Side-chain substitutions in an antibody Fv directed at a plasmid stabilization protein

Target, a plasmid stabilization protein from Hyphomicrobiales: MIYYLLPRAEEDIEQIGDYLAERSPPAAARLVEAFHEKWLRLTHFPHLGIEREDIMPGIQHVVVADYVALYRVTEEGIEIVRVFHGHRHITAGHL

Starting Fv: VH: EVQLQQSGPELVKPGASVKISCKASGYTRTSPGVNWVKQSHGKSLEWIGNIYTNSGKTSYNQKFKGKATLTVDKSSTTAYMELRSLTSEDSAVYYCTRFGPLVYFIHYWGQGTTLTVSS VL: DIVMTQSHKFMSTSVGDRVSITCKASQDIRNLLAWYQQKPGQSPKLLIYSAFMRHTGVPDRFTGSGSGTDFTFTISSVQAEDLAVYYCQQYEDDPQTFGGGTKLEIK

Folding the sequences together gives this model.
């Protein structure tokens, strides 16, 4: 099983990482590494996350530091849909 | 394809200042940090500091505070490093560098700018 | 500051040999370590990041291993073009710091 990121998820991570790196490049490096480690773990435990049917059928989330990553399990593998700051109220329109 | 183009070699006298430029081309990411690295002849690499080209926010290795000043010209997206009060200890090759996509470790390196401080 | 130590400044080897270059950190840096190759007259080139991840286009003979404080860079079958200085670098904390380099000579 593999993982891949949708373009919007890549943009989310890039924005988060660049915001952190302006203040602390090492903090951004640690966060991006934590995301990668979480994605790999999901390839071994696809249903580790919490189901988020309130957002969209088949969506699950996991937490990485202060961030919530939305993903779903597909035939190709783990699809990372979006990454938001954990305080954000998330709705279907965000997807 | 990212290319980092630095200004040419400098031969200067002790006590002078020099300003080295670095311009990125070929890559369209909006917010990568520019890091500067010193390599003295026969010695290791030393990280000088970082500047984010869109915000101008800087961070410095304490060793280079007072020696190096990092700036950016937002209109041309050119980063600069000024070295002041030059001594023979400042003779080195200086690199500008940038992070890769979605990573925050040095990936792209400029061609280097040789600085020679000679009396 | 995190001190990165490469205990061997020089290493001599032959084409086809396996060679390993070590790097020690003065404190735990987890896997936030990169390896660079600098050939004569050239800028450094990224080979390995995250201690073990090979950068795109880097030949399979180059590998990295280790975590915490002890790291190893290995060339499984040395080629003539591998003549270079190899640097480790930590990016776990600022200031980012480099090892002193290990020059690989091919006899």

The site was a largely helical stretch of the target from Glu10 to Glu33. Acidic residues, including Glu14, Asp18 and Glu22, faced VH, while Pro26, Arg30 and Glu33 faced VL. Between them lay small or nonpolar residues such as Gly17, Ala21, Ala28, Ala29 and Val32. Antibody residues carry the label VH or VL and are numbered sequentially along each chain; unlabelled residues belong to the target. All structures and binding effects here were computed, and only experiment could confirm them. Each mutant was compared with the working design, the best obtained up to that point.

1. The first mutant had isoleucine in place of VH Leu102, a CDR-H3 residue that rested against Glu10, Ile13 and Glu14. The mutation was predicted to diminish binding and was dropped. Isoleucine still reached Glu10 and Ile13, but not Glu14. It branches closer to the backbone than leucine, which probably suited this stretch of helix less well.

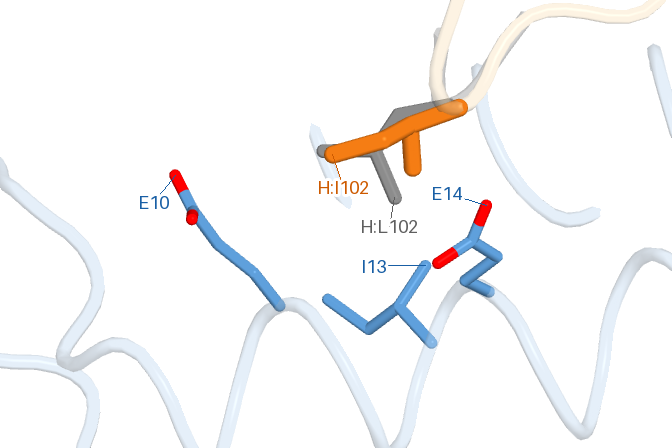
Isoleucine in place of VH Leu102 beside Glu10, Ile13 and Glu14, with the old side chain gray, the new one orange and target residues blue. Here and below, any dashes link polar atoms that lie close in one sampled model; the text goes by what most predictions agree on, which may be fewer bonds.

2. Glutamate was put in place of VH Tyr104 in CDR-H3. The tyrosine lay across Gly17, Asp18, Ala21, Ala28, Ala29 and Val32, and hydrogen-bonded to the Asp18 side chain and the backbone of Glu14 and Asp18. Predicted binding diminished sharply, and the tyrosine stayed. The mutant could not be placed reliably on the target. Small residues leave room for a flat ring, and exchanging that ring for a negative charge near Asp18 probably sacrificed both packing and hydrogen bonding.

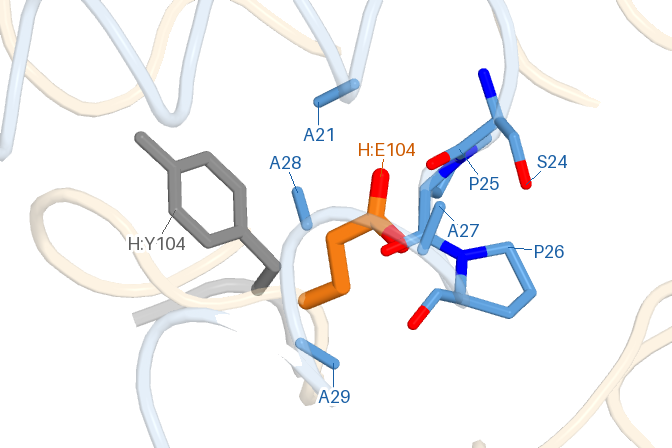
Glutamate in place of VH Tyr104, laid onto the earlier design's pose, with Ala21 and Ser24 through Ala29.

3. This mutant carried arginine in place of VH Thr30 in CDR-H1 and lysine in place of VH Thr58 in CDR-H2. Neither threonine had a steady target contact. The pair was predicted to boost binding, and both entered the working design. The arginine formed a salt bridge with Glu11, while the lysine only grazed Glu22. Elsewhere, the salt bridge to target Arg30 passed from VL Glu92 to VL Asp93, VL Asp94 hydrogen-bonded to Ser24, and VH Lys57 left Arg23. Added positive charge may have suited the acidic surface, but neither mutation could be credited individually.

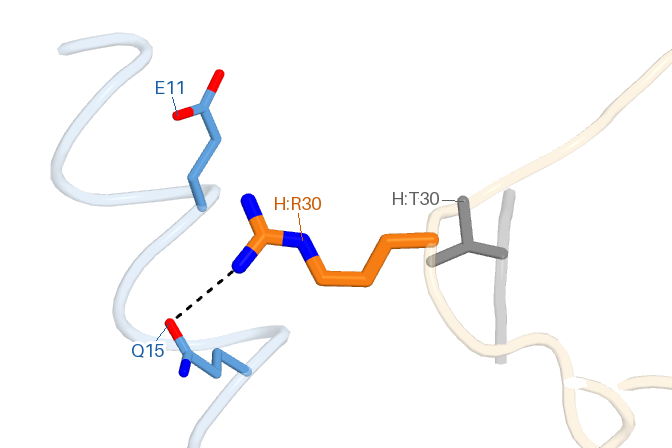
Arginine in place of VH Thr30, with Glu11 and Gln15.

4. Tyrosine was put in place of VL Glu92, a CDR-L3 residue that lay against target Arg30 and held it through a backbone hydrogen bond. A boost in binding was predicted, and the tyrosine was carried forward. It made the same kinds of contact as glutamate, so the contacts alone did not explain the gain. An aromatic ring may have offered the arginine a broader surface, while VL Asp93 supplied the countercharge.

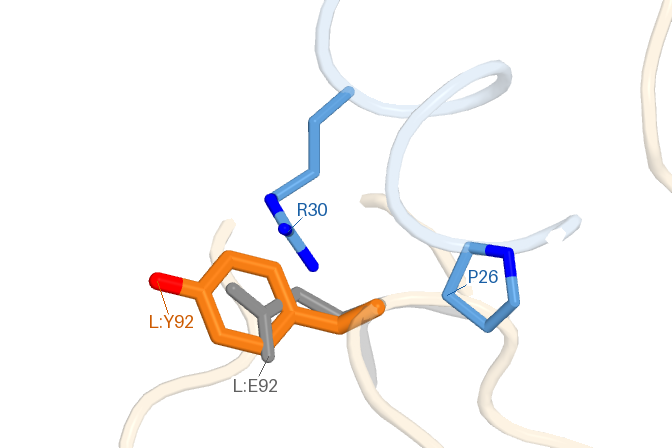
Tyrosine in place of VL Glu92, with target Pro26 and Arg30.

5. Phenylalanine in place of VH Asn35 was combined with asparagine in place of VL Leu32. The CDR-H1 asparagine scarcely reached Pro25, whereas the CDR-L1 leucine sat against Ala29, Glu33 and target Arg30. Together the mutations were predicted to diminish binding greatly, and both were discarded. No dependable model of the complex emerged. Crowding by the new ring or loss of the leucine's nonpolar surface could have been responsible.

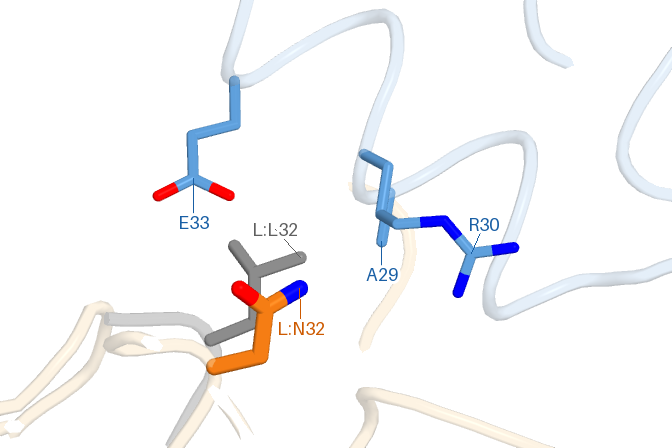
Asparagine in place of VL Leu32, with target Ala29, Arg30 and Glu33.

6. Threonine was restored in place of VH Arg30, which paired with Glu11 and leaned on Gln15. Predicted binding was essentially unchanged, and the working design kept arginine. Threonine only brushed Glu14. VH Arg29 lost a salt bridge to Asp18, while VH Ser31 gained a hydrogen bond to it. The Glu11 salt bridge thus appeared dispensable in this background, and was a doubtful explanation for the gain in mutant 3.

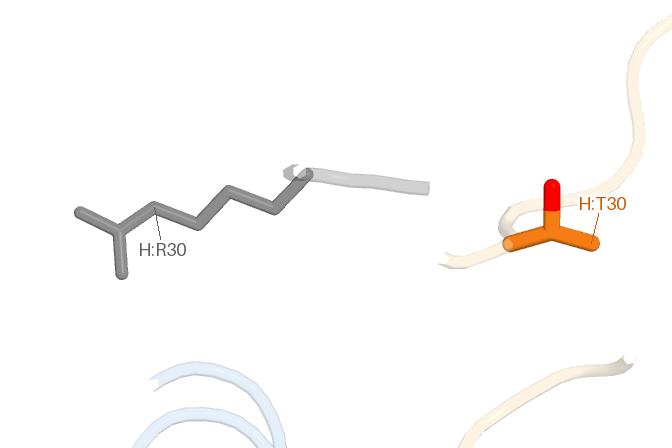
Threonine in place of VH Arg30, with the old binder laid onto the new pose and no target residue near enough to draw.

7. Two CDR-H1 mutations came together: arginine in place of VH Tyr27, which had no steady target contact, and histidine in place of VH Arg30, the partner of Glu11. They made little difference to predicted binding and were not retained. Neither new residue engaged the target steadily, and VH Arg29 and VH Ser31 lost their contacts with Asp18. This edge of the interface seemed tolerant, perhaps because exposed salt bridges compete with water.

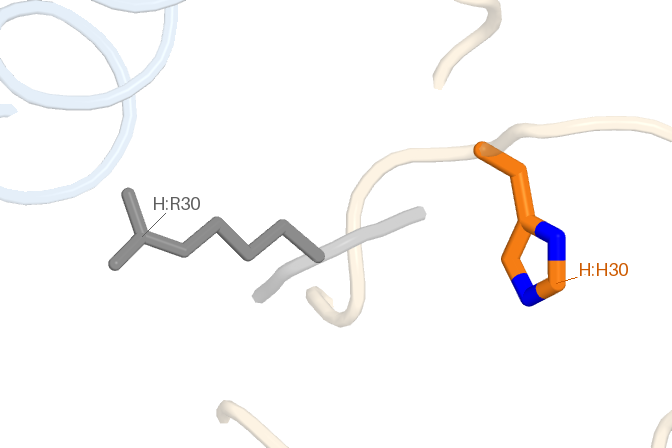
Histidine in place of VH Arg30, with the old binder laid onto the new pose and no target residue within drawing range.

8. Asparagine was put in place of VH Ser31, which rested on Asp18 from CDR-H1. Binding was predicted to stay about level, so serine remained. Asparagine kept that contact and added a hydrogen bond to Glu22, but VH Tyr52 lost its hydrogen bond to Asp18. The gain and loss may have cancelled.

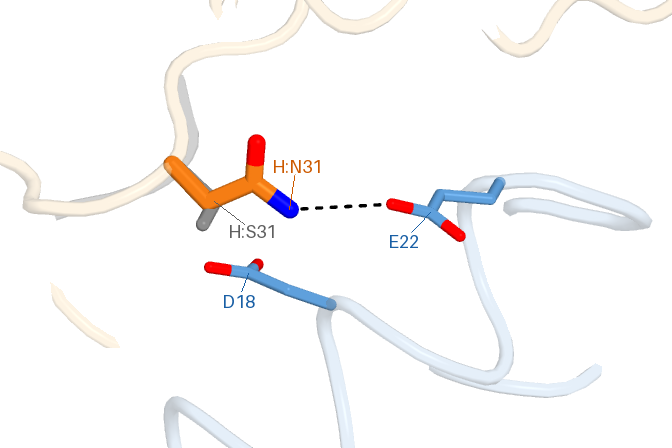
Asparagine in place of VH Ser31, with Asp18 and Glu22.

9. This mutant had lysine in place of VH Arg29, which formed salt bridges with Glu14 and Asp18, and glycine in place of VH Tyr104, which covered the patch of small residues. It was predicted to diminish binding severely and was set aside. Lysine made only glancing contact with Glu14, as did glycine with Pro25 and Ala29. VH Val103 now met Ala21 and Ala28, and VH Arg30 switched from Glu11 to Asp18. Given mutant 2, the missing ring was the likelier cause, although the lysine may have contributed.

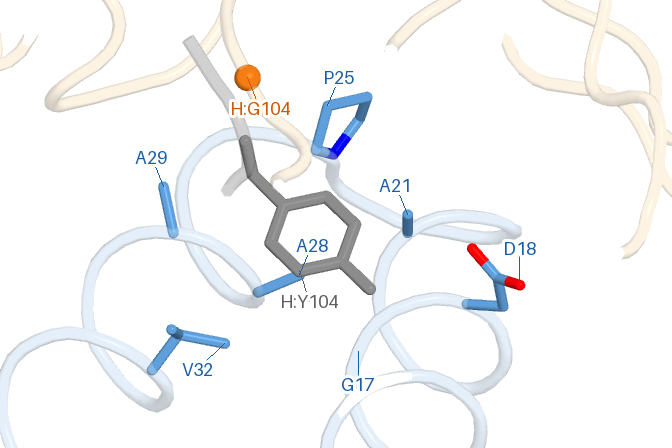
Glycine in place of VH Tyr104, with Gly17, Asp18, Ala21, Pro25, Ala28, Ala29 and Val32.

10. Serine in place of VH Arg30, the Glu11 partner, accompanied phenylalanine in place of VH Tyr52. This CDR-H2 tyrosine hydrogen-bonded to Asp18 and lay along Asp18, Ala21 and Glu22. No appreciable change in binding was predicted, and the working design stood. Phenylalanine preserved the packing without the hydrogen bond, and serine hardly reached Glu14. VH Arg29 exchanged Asp18 for Glu10, while VH Ser31 hydrogen-bonded to Asp18, perhaps covering for the missing hydroxyl.

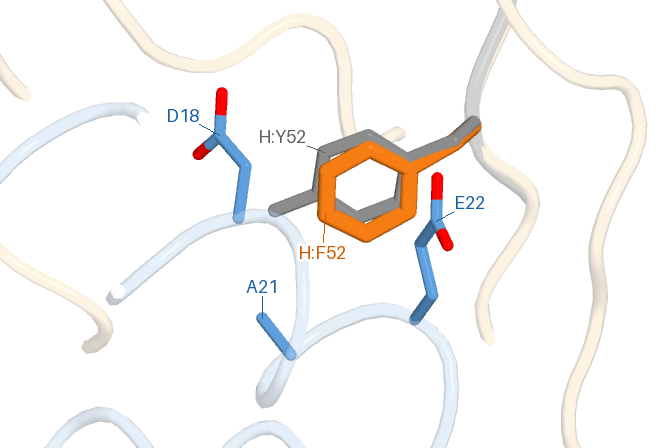
Phenylalanine in place of VH Tyr52, with Asp18, Ala21 and Glu22.

11. Arginine in place of VH Asn50, a CDR-H2 residue touching Pro25, was paired with glutamate in place of VH Tyr104, the ring spanning Gly17 to Val32. The calculations predicted greatly diminished binding, and neither mutation was kept. The position of the Fv on the target was left uncertain. The glutamate had done as much alone in mutant 2, so the arginine evidently offered no rescue, and its own effect remained unknown.

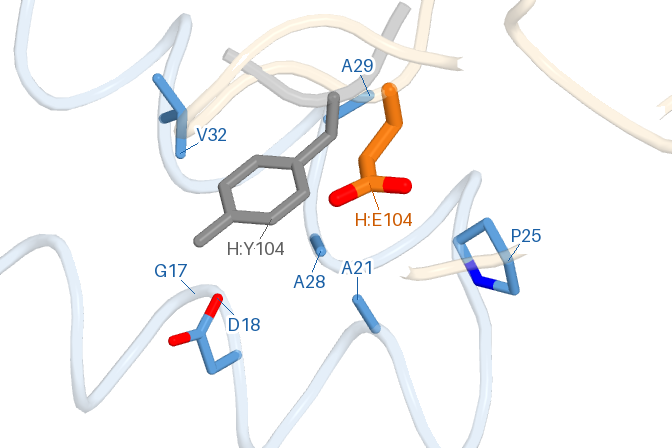
Glutamate in place of VH Tyr104, with Gly17, Asp18, Ala21, Pro25, Ala28, Ala29 and Val32.

12. Arginine was put in place of VH Tyr52, the neighbour of Asp18, Ala21 and Glu22. Predicted binding held roughly steady, and tyrosine was retained. The arginine lay against Glu22 and Pro25 and hydrogen-bonded to the Glu22 backbone. VL Arg30 gained a salt bridge to Glu37 and a hydrogen bond to the backbone of target Arg30, while VH Arg30, VH Asn50 and VH Lys57 lost contacts. A long side chain could apparently substitute for the ring through a different set of interactions.

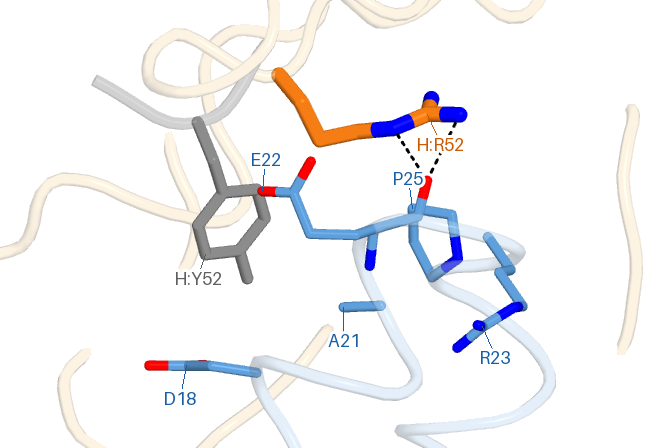
Arginine in place of VH Tyr52, with Asp18, Ala21, Glu22, Arg23 and Pro25.

13. Proline was put in place of the same VH Tyr52, with its packing along the helix and its hydrogen bond to Asp18. This mutation was predicted to diminish binding and was rejected. Proline reached only Glu22, and the salt bridges from VH Arg29 to Asp18 and from VH Arg30 to Glu11 disappeared. Unlike phenylalanine or arginine, it was probably too short to cover the surface, and its constrained backbone may have disturbed the loop.

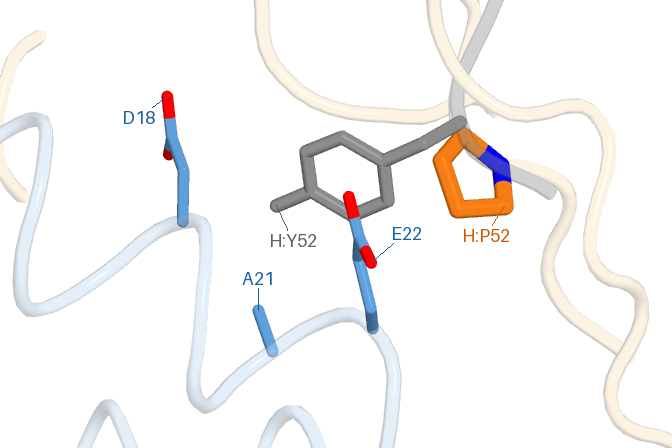
Proline in place of VH Tyr52, with Asp18, Ala21 and Glu22.

14. In CDR-L3, valine in place of VL Tyr91 was combined with arginine in place of VL Gln96. The tyrosine sat on Ala29, and the glutamine skimmed Pro25 and Pro26. Diminished binding was predicted, so the working design was left alone. Arginine lay more fully against the prolines, but valine scarcely met Pro26 and Ala29, and VH Arg29, VH Ser31 and VH Tyr52 lost interactions with Asp18. Either the lost ring or a charge beside nonpolar prolines might have carried the cost.

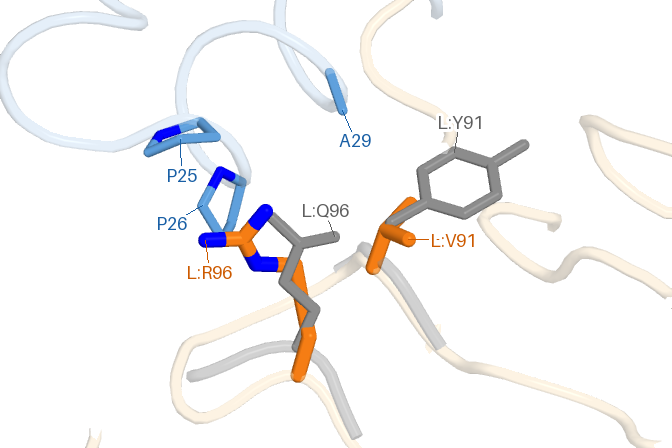
Valine in place of VL Tyr91 and arginine in place of VL Gln96, with Pro25, Pro26 and Ala29.

15. This mutant had tryptophan in place of VH Asn50, next to Pro25, and methionine in place of VH Tyr104, which both covered the small residues and bonded to Glu14 and Asp18. It was predicted to diminish binding drastically and went no further. Tryptophan reached Glu22 and Pro25. Methionine kept Gly17, Ala28 and Ala29 but made no hydrogen bonds, and CDR-H1 lost contacts with Glu11 and Asp18. Nonpolar bulk alone seemed a poor substitute for tyrosine, though crowding by the tryptophan could not be excluded.

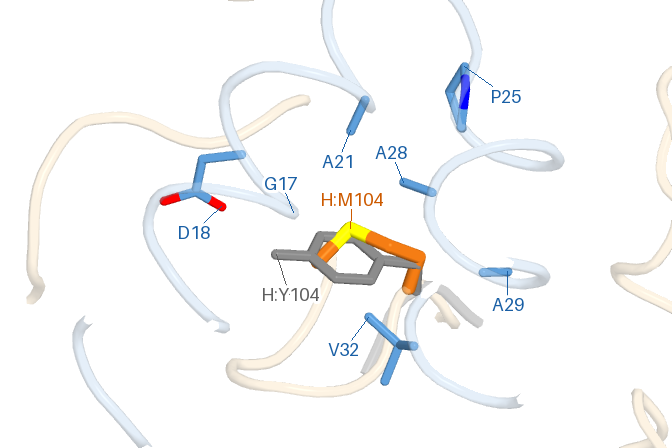
Methionine in place of VH Tyr104, with Gly17, Asp18, Ala21, Pro25, Ala28, Ala29 and Val32.

16. Aspartate in place of VL Asn31, which hydrogen-bonded to Glu33 from CDR-L1, accompanied phenylalanine in place of VL Tyr92, which lay against target Arg30. The pair was predicted to be about neutral for binding and was not adopted. Phenylalanine kept the packing and the backbone hydrogen bond, suggesting that the hydroxyl mattered little. Aspartate brought a like charge close to Glu33, and VH Ser59 gained contact with Arg23. Small opposing effects may have been hidden.

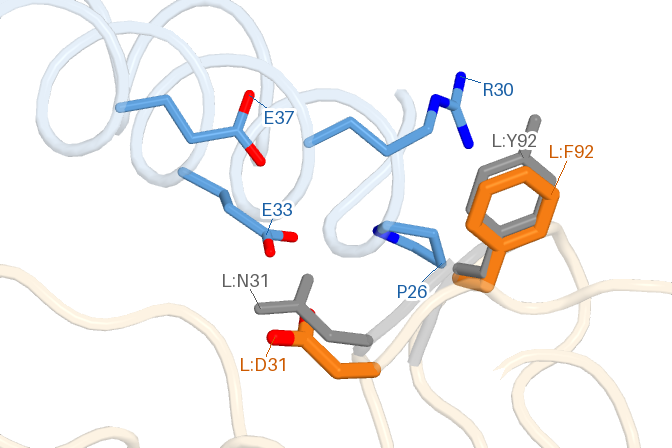
Aspartate in place of VL Asn31 and phenylalanine in place of VL Tyr92, with target Pro26, Arg30, Glu33 and Glu37.

The best design overall was mutant 4, which differed from the start by VH Arg30, VH Lys58 and VL Tyr92. Its interface was modelled with confidence, and the three mutations together were predicted to boost binding greatly.

Final Fv: VH: EVQLQQSGPELVKPGASVKISCKASGYTRRSPGVNWVKQSHGKSLEWIGNIYTNSGKKSYNQKFKGKATLTVDKSSTTAYMELRSLTSEDSAVYYCTRFGPLVYFIHYWGQGTTLTVSS VL: DIVMTQSHKFMSTSVGDRVSITCKASQDIRNLLAWYQQKPGQSPKLLIYSAFMRHTGVPDRFTGSGSGTDFTFTISSVQAEDLAVYYCQQYYDDPQTFGGGTKLEIK

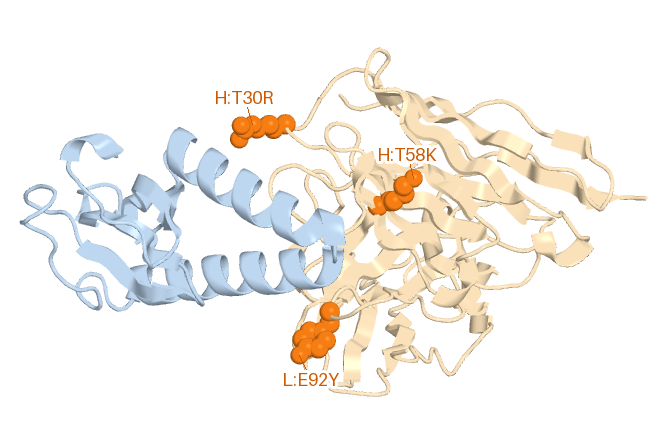
The whole final complex, with the target pale blue, the Fv pale orange and the side chains that differ from the start as orange spheres.

For this target, the predictions favored above all a tyrosine at VH 104, with its ring over Gly17, Ala21, Ala28, Ala29 and Val32 and hydrogen bonds to Glu14 and Asp18. Around it they favored leucine over isoleucine at VH 102, and an aromatic or long side chain at VH 52. Against target Arg30 they favored an aromatic residue at VL 92, with VL Asp93 providing the salt bridge. VL Leu32 and VL Tyr91 appeared worth keeping over Ala29, although each was changed only alongside another residue. Basic VH residues plausibly suited the acidic face, with VH Arg29 meeting Glu14 and Asp18, but VH 30 accepted several side chains and an extra salt bridge or hydrogen bond did not assure a gain.

The predictions argued against giving up VH Tyr104, most clearly for an acidic residue, and against proline at VH 52. They also warranted caution with bulky residues near Pro25, at VH 35, VH 50 and VL 96, which appeared only in double mutants expected to bind less well.